Side-chain replacements in an antibody Fv against HypA

The starting design is an antibody Fv that has no reliably predicted position on its target, the bacterial hydrogenase maturation factor HypA. None of these binders has been made or assayed, so all structures and effects on binding are predictions.

Target sequence: MHELSITGQLLDITLEHAEKAMASRVLKVNLVIGDLTGFSEESIKFYFDILSEGTKANKALLYVTRVPVLVRCGQCRTEFTPGDRTWRCPLCEGAFDEIVKGREFYVESIEVE

Starting design: VH: QVQLQESGPGLVKPSETLSLTCTVSGFPVSLNELHWVRQAPGKGLEWLGVIYDGGSTDYNTPFTSRLTISVDTSKNQFSLKLSSVTAADTAVYYCARQFGTILTHWGQGTLVTVSS VL: EIVLTQSPDFQSVTPKEKVTITCRASQSVILNLHWYQQKPDQSPKLLIKHVFLLESGIPSRFSGSGSGTDFTLTINSLEAEDAATYYCQQTYSSPWTFGQGTKLEIK

This is the structural model for those sequences.
Amino acid sequence: MHELSITGQLLDITLEHAEKAMASRVLKVNLVIGDLTGFSEESIKFYFDILSEGTKANKALLYVTRVPVLVRCGQCRTEFTPGDRTWRCPLCEGAFDEIVKGREFYVESIEVE
Amino acid sequence: QVQLQESGPGLVKPSETLSLTCTVSGFPVSLNELHWVRQAPGKGLEWLGVIYDGGSTDYNTPFTSRLTISVDTSKNQFSLKLSSVTAADTAVYYCARQFGTILTHWGQGTLVTVSS
Amino acid sequence: EIVLTQSPDFQSVTPKEKVTITCRASQSVILNLHWYQQKPDQSPKLLIKHVFLLESGIPSRFSGSGSGTDFTLTINSLEAEDAATYYCQQTYSSPWTFGQGTKLEIK
Repeated sequence: MHELSITGQLLDITLEHAEKAMASRVLKVNLVIGDLTGFSEESIKFYFDILSEGTKANKALLYVTRVPVLVRCGQCRTEFTPGDRTWRCPLCEGAFDEIVKGREFYVESIEVE
Repeated sequence: QVQLQESGPGLVKPSETLSLTCTVSGFPVSLNELHWVRQAPGKGLEWLGVIYDGGSTDYNTPFTSRLTISVDTSKNQFSLKLSSVTAADTAVYYCARQFGTILTHWGQGTLVTVSS
Repeated sequence: EIVLTQSPDFQSVTPKEKVTITCRASQSVILNLHWYQQKPDQSPKLLIKHVFLLESGIPSRFSGSGSGTDFTLTINSLEAEDAATYYCQQTYSSPWTFGQGTKLEIK
């Protein structure tokens, strides 16, 4: 399960931060997910609820910020967000050679008590 | 680094109280869920109970009348008391720390023999 | 109480072969099923958490599968150091319970 594994890592990171903060409970997790990861926010929330039961992160609110795909043209260096039908540069029709944004997956912050 | 170590008498007489202490380092006992597990010689693992952050406890059904798990925050220790012991209580006793919902760190274990 | 029944109780195996150990729960434990390895005179060591998730430092020849009530631990290419007793454990419901154990020996 792709989302199960990454959600397990998310929970581990959350609990490690809560331990370092000497927290008794996690109230909120602010998560950043790039669109190119293909992760379903709904699936991550579903697995998080299952895996977090019985932990300090039980019933924590999981807030997700999505990051759109941003790529860089290999010819003219223009940064653009690809459309549904084309990944070619809108200025020169060149191919991209770098993914600038869209692969993110990290905990930005947690709120604890 | 997280460490747990059991200590206590290796021999206890029948009908007396078995008493063990787990000394922990690398984390505070007051912010963690702490477990006792035992293993009779040549047998499988048996969960005895847990003490939660906040001091509430949950004990395996056969032990609810005989088992007490408690915490001493000043010494960073938690303990087990099992009253009215018999030869059936002869086992290796482990303390363990919960992370998430899993026993990730275990002590080395201490053998307690119940014999006259 | 959730009873976990492992199979087999004992298995003598040849190195480099694939080994499977099963664990059946008397009721669903969803994903709260974990696997431990215990070598003689040692404390249990966590191998796999939440059915599938390999613990850090554990060799990739170990894997877990299953869901609900039926779970499997697989060792794809058995090594000599894998001779040990293996336990499944559920943490879905109190009391937490272990399977009876599966002992692996090397031929």

Numbering runs sequentially along each chain. Binder residues are marked VH or VL, and each variant is built on the template, the best design so far.

Variant 1. VH F99R exchanges an aromatic ring in CDR-H3 for a long, positively charged side chain. With the starting pose uncertain, the phenylalanine has no contacts that can be assigned. Computed binding goes down, and the template keeps VH F99. The variant also lacks a dependable pose, so contacts cannot explain the difference.

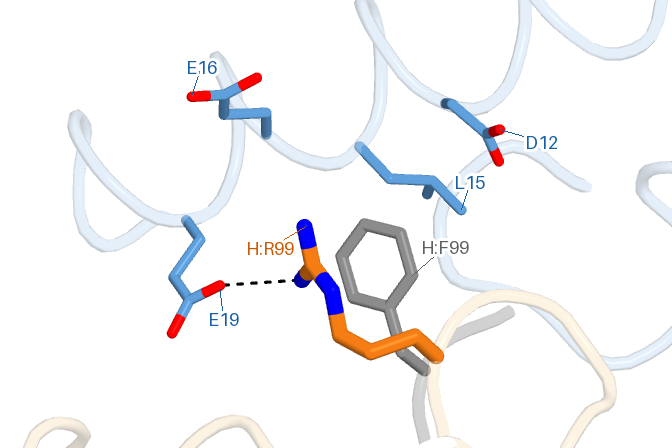
VH F99R near target D12, L15, E16 and E19, with the old side chain in gray, the new one in orange and target residues in blue. Dashes in these pictures mark polar contacts in a single prediction; the text goes by what most predictions agree on, which may be fewer bonds.

Variant 2. VH T101I, also in CDR-H3, replaces a small polar residue whose partners are likewise unknown. The modelled interface improves greatly, and this variant becomes the template. The Fv now takes a defined position, with VH I101 resting against G54 in a target loop. Glycine leaves its backbone accessible, and isoleucine, branched like threonine but larger and nonpolar, probably covers that surface better.

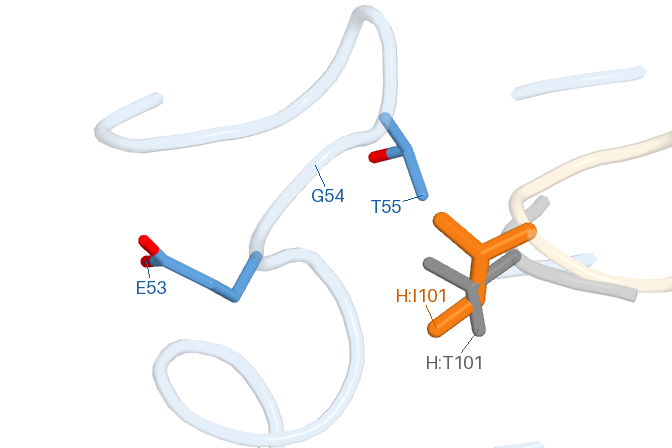
VH T101I beside target E53, G54 and T55.

Variant 3. VL K49Q changes a framework lysine that forms a salt bridge with D12 on a target helix. Computed binding goes down sharply, so the lysine stays. With glutamine, the Fv can no longer be placed with confidence. Glutamine can form hydrogen bonds but has no charge, which suggests that the charge pair helps hold the complex in place.

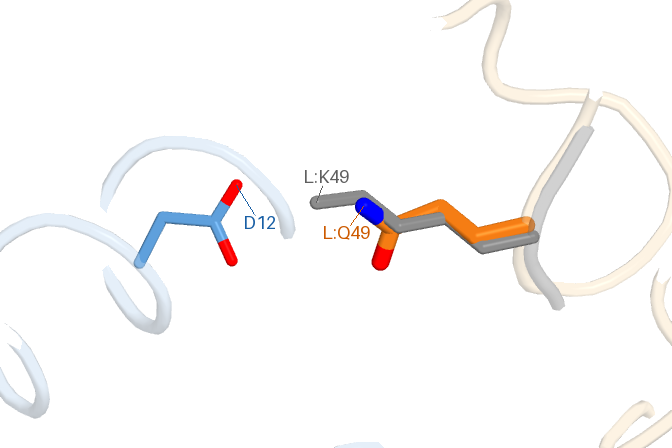
VL K49Q and target D12, with the variant laid onto the template's pose.

Variant 4. VH I101P puts proline in place of the CDR-H3 isoleucine that lies against target G54. The modelled interface deteriorates severely, and the template is unchanged. No reliable pose remains. Proline has less reach than isoleucine and restricts the backbone, so it may both remove the packing and distort the loop.

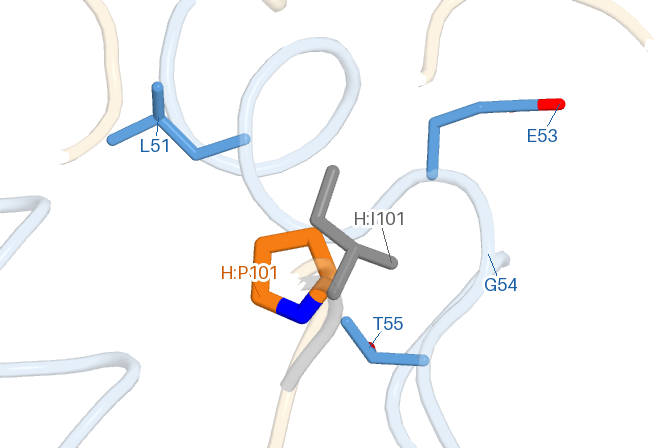
VH I101P with target L51, E53, G54 and T55.

Variant 5. VL L31K introduces a charge in CDR-H1's light-chain counterpart, CDR-L1, where leucine packs against I50 on a target helix. The result is a large drop in computed binding, and leucine is retained. The prediction no longer settles on a binding position. A likely reason is that lysine fits this nonpolar surface poorly, since burying its charge is costly.

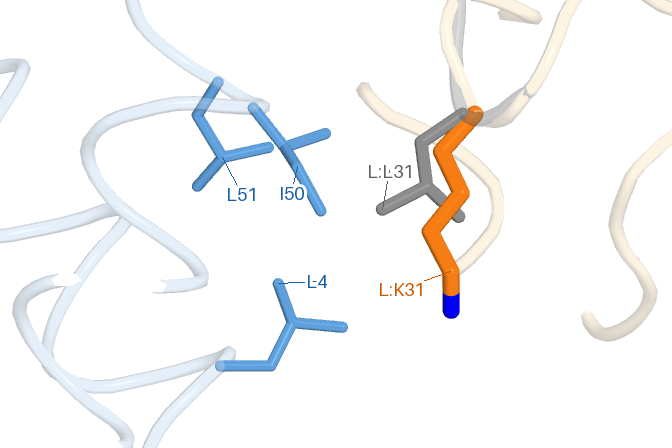
VL L31K superimposed on the template's pose, near target L4, I50 and L51.

Variant 6. VL I30W enlarges the neighbouring CDR-L1 residue, which only grazes target I50. Computed binding goes down steeply, and the replacement is dropped. The placement of the Fv becomes uncertain. A light contact need not mean spare room, and the indole ring may be too bulky for this spot.

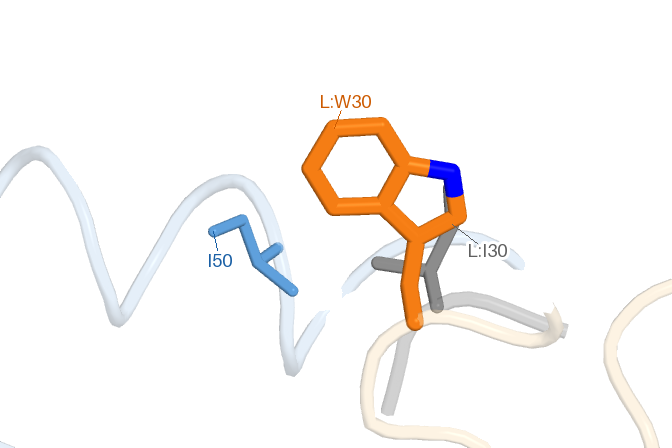
VL I30W next to target I50.

Variant 7. VL N32K lengthens a CDR-L1 side chain that makes no consistent contact with the target. The modelled interface improves, and the replacement is carried forward. VL K32 donates hydrogen bonds to the backbone of target I50 and E53, where a helix gives way to a loop. Carbonyl oxygens at the end of a helix suit a positive group, and lysine appears to reach them where asparagine falls short.

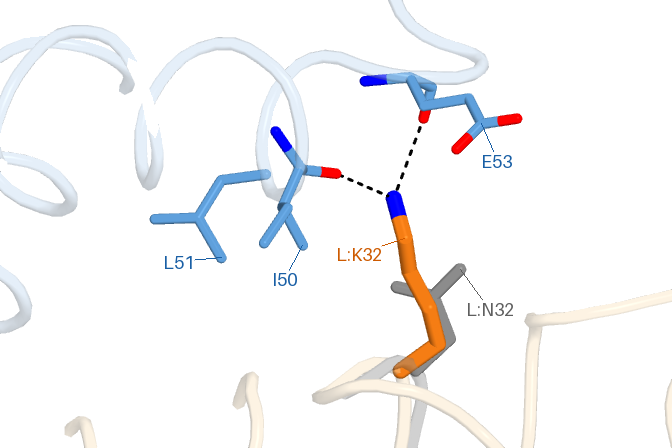
VL N32K beside target I50, L51 and E53.

Variant 8. VL K32W substitutes tryptophan for the lysine bonded to the backbone of target I50 and E53. Computed binding goes down by a wide margin, leaving the template as it is. The variant has no trustworthy pose. A rigid, neutral ring probably cannot reproduce the bonds of lysine's flexible, charged tip, and it may also crowd the site.

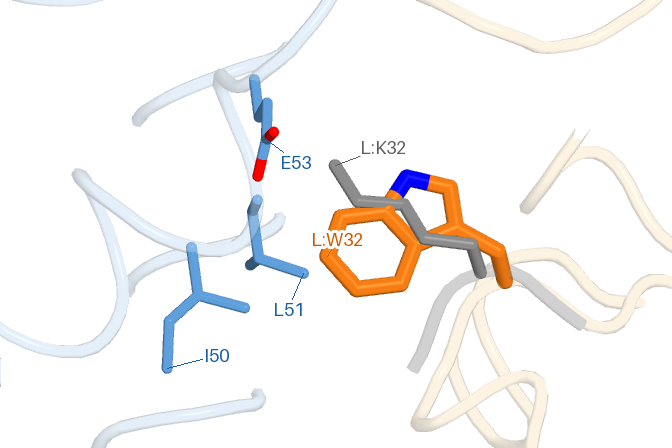
VL K32W with target I50, L51 and E53.

Variant 9. VL F52E places an acidic residue in CDR-L2, where phenylalanine leans on target L4. Computed binding goes up, making this the new template. VL E52 still packs against target L4 and adds a hydrogen bond to the backbone of target M1. Its methylene groups seem to supply enough nonpolar contact, while the carboxylate may suit the polar start of the target chain better than a ring does.

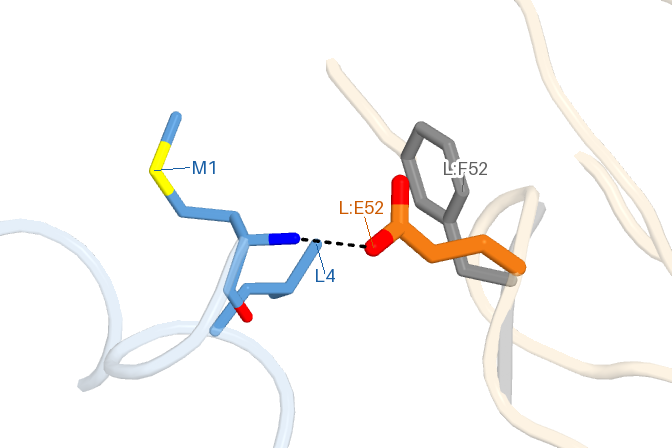
VL F52E near target M1 and L4.

Variant 10. VL K32Y puts tyrosine at the CDR-L1 position where lysine engages the backbone of target I50 and E53. The modelled interface deteriorates markedly, and VL K32 remains. Tyrosine packs against target I50 and forms a hydrogen bond with target E53, but the bond to the I50 backbone is gone. Taken with asparagine and tryptophan, this suggests a preference for a charged donor that can bridge both backbone sites.

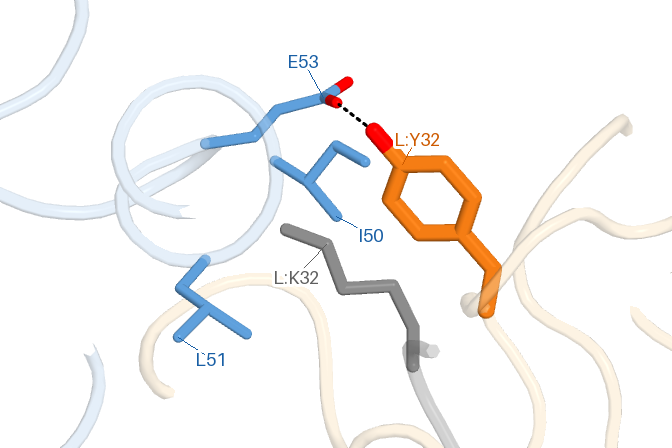
VL K32Y alongside target I50, L51 and E53.

Variant 11. VL E52D removes one methylene from the CDR-L2 glutamate that contacts target L4 and the backbone of target M1. Computed binding goes far down, so glutamate is kept. Aspartate only brushes target L4 and makes no hydrogen bond to M1. Charge alone is evidently insufficient. Phenylalanine and glutamate both pack against L4, which points to reach as the missing property.

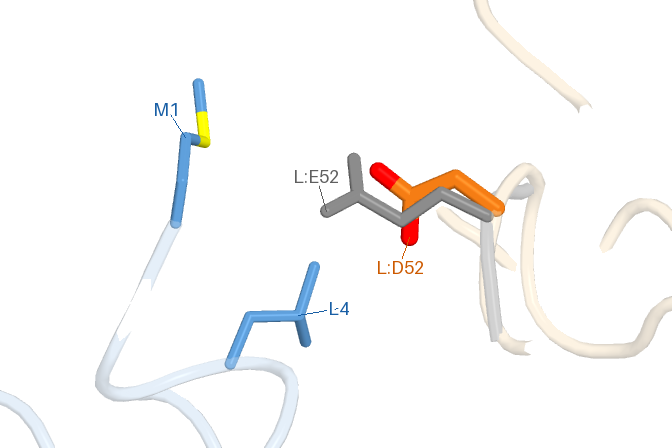
VL E52D with target M1 and L4.

Variant 12. VH R97S shortens a CDR-H3 residue that forms a salt bridge with E19 on a target helix. The modelled interface deteriorates, and arginine stays in the template. Serine makes no lasting contact with the target. It is short and neutral, so the lost charge pair is the likely cause.

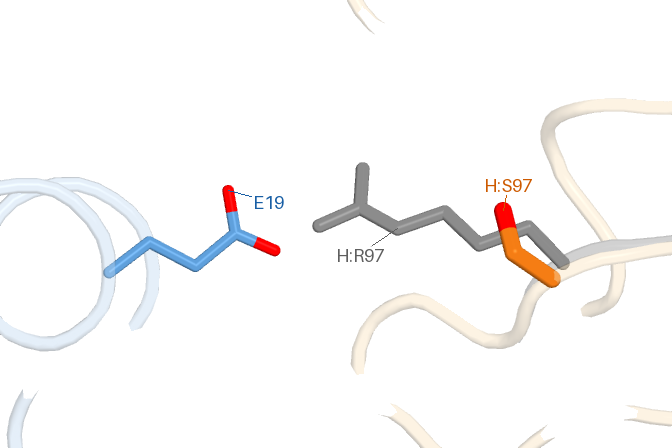
VH R97S and target E19.

Variant 13. VH Q98L puts a nonpolar side chain in CDR-H3, where glutamine lightly touches target G54. Computed binding goes down heavily, and the variant is set aside. Leucine finds no stable partner on the target. Elsewhere, VH P28 gains packing against target M22, while VL E52 loses its hydrogen bond to target M1. The Fv may shift without the glutamine amide, though these contacts do not fully explain so large a loss.

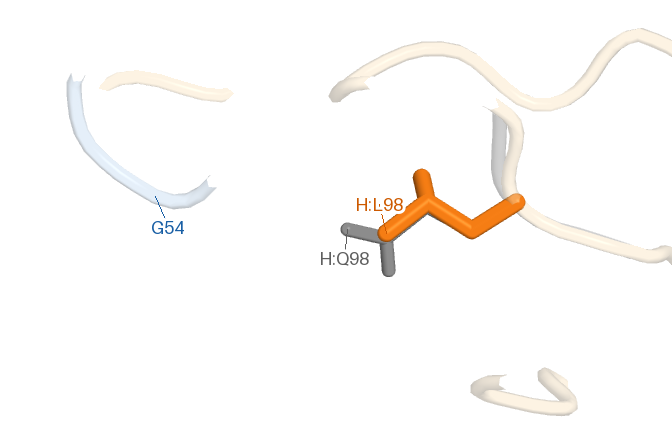
VH Q98L beside target G54.

Variant 14. VL K49Y brings an aromatic residue to the framework position that is salt-bridged to target D12. A large deterioration of the modelled interface follows, and lysine is again retained. Tyrosine both packs against target D12 and forms a hydrogen bond with it. Since neither glutamine nor tyrosine can stand in for lysine, the positive charge is probably what matters.

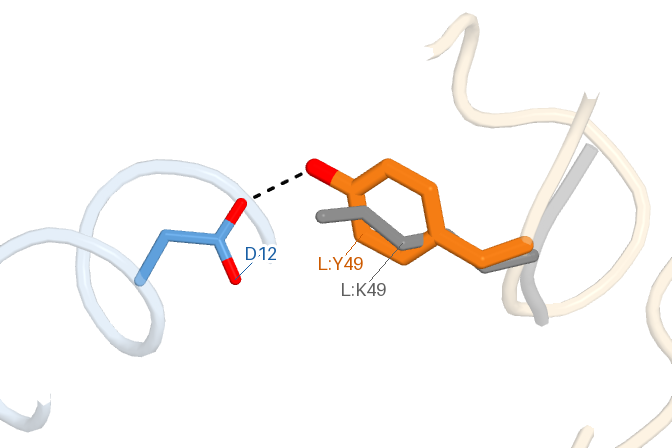
VL K49Y next to target D12.

Variant 15. VH E33F replaces a CDR-H1 glutamate that has no persistent target contact. Computed binding goes up, and the variant becomes the template. Phenylalanine makes glancing contacts with target R25, G54, T55 and K56. VH D53 gains a salt bridge with target R25, and VH Q98 gains a hydrogen bond to the backbone of target G54, while VL E52 loses its bond to target M1. The benefit may be largely indirect, with the ring replacing an unpaired charge and letting nearby residues settle against the target.

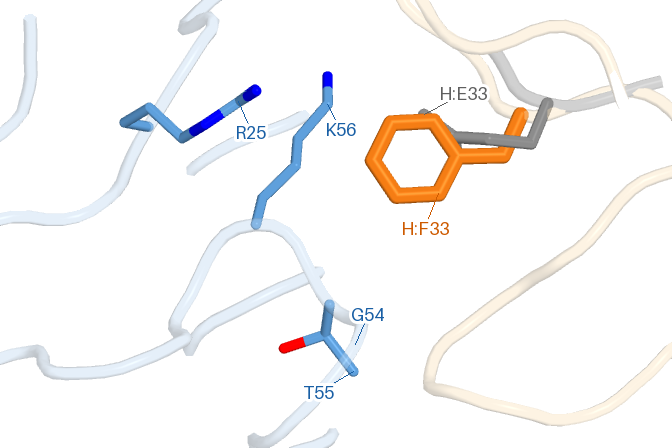
VH E33F among target R25, G54, T55 and K56.

The best design overall is variant 15, which carries VH E33F, VH T101I, VL N32K and VL F52E. Its computed binding is far above that of the starting design, and its interface is predicted with confidence.

Final design: VH: QVQLQESGPGLVKPSETLSLTCTVSGFPVSLNFLHWVRQAPGKGLEWLGVIYDGGSTDYNTPFTSRLTISVDTSKNQFSLKLSSVTAADTAVYYCARQFGIILTHWGQGTLVTVSS VL: EIVLTQSPDFQSVTPKEKVTITCRASQSVILKLHWYQQKPDQSPKLLIKHVELLESGIPSRFSGSGSGTDFTLTINSLEAEDAATYYCQQTYSSPWTFGQGTKLEIK

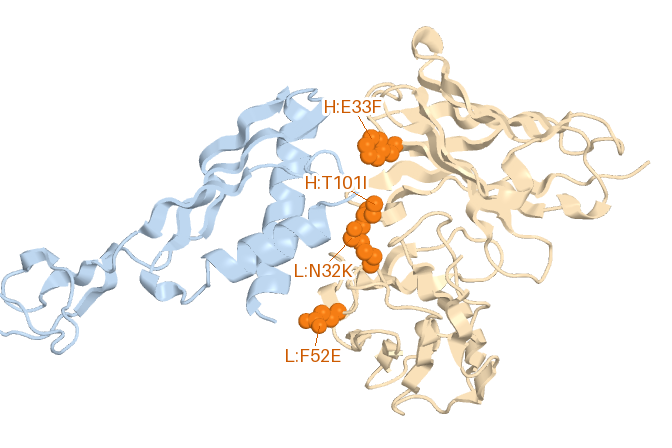
The whole final complex, with the target in pale blue, the binder in pale orange and the side chains that differ from the start as orange spheres.

Against this target, the predictions favor complementary charges at specific sites: VL K49 opposite target D12, VH R97 opposite target E19 and, in the final model, VH D53 opposite target R25. Around the target loop at E53 and G54, they favor a long, positive hydrogen-bond donor at VL 32, a branched nonpolar residue at VH 101, glutamine at VH 98 and phenylalanine over glutamate at VH 33.

Nonpolar packing completes the modelled interface. Aliphatic residues at VL 30 and VL 31 cover target I50, with VL L31 also reaching target L4 and Y47. VH F99 lies along target D12, L15 and E16. VL 52 does best with a side chain long enough to pack against target L4, glutamate being the best of those tried. Further contacts, not probed by any replacement, come from VH P28 and VH L31 on target M22, VL H50 on target L51, and VL L53 on target L4 and S5.

The predictions disfavor neutral substitutes for the basic residues in salt bridges, positive charges at the packing positions VH 99 and VL 31, and large rings at VL 30 or VL 32. They also count against proline at VH 101, leucine at VH 98 and a shorter acid at VL 52.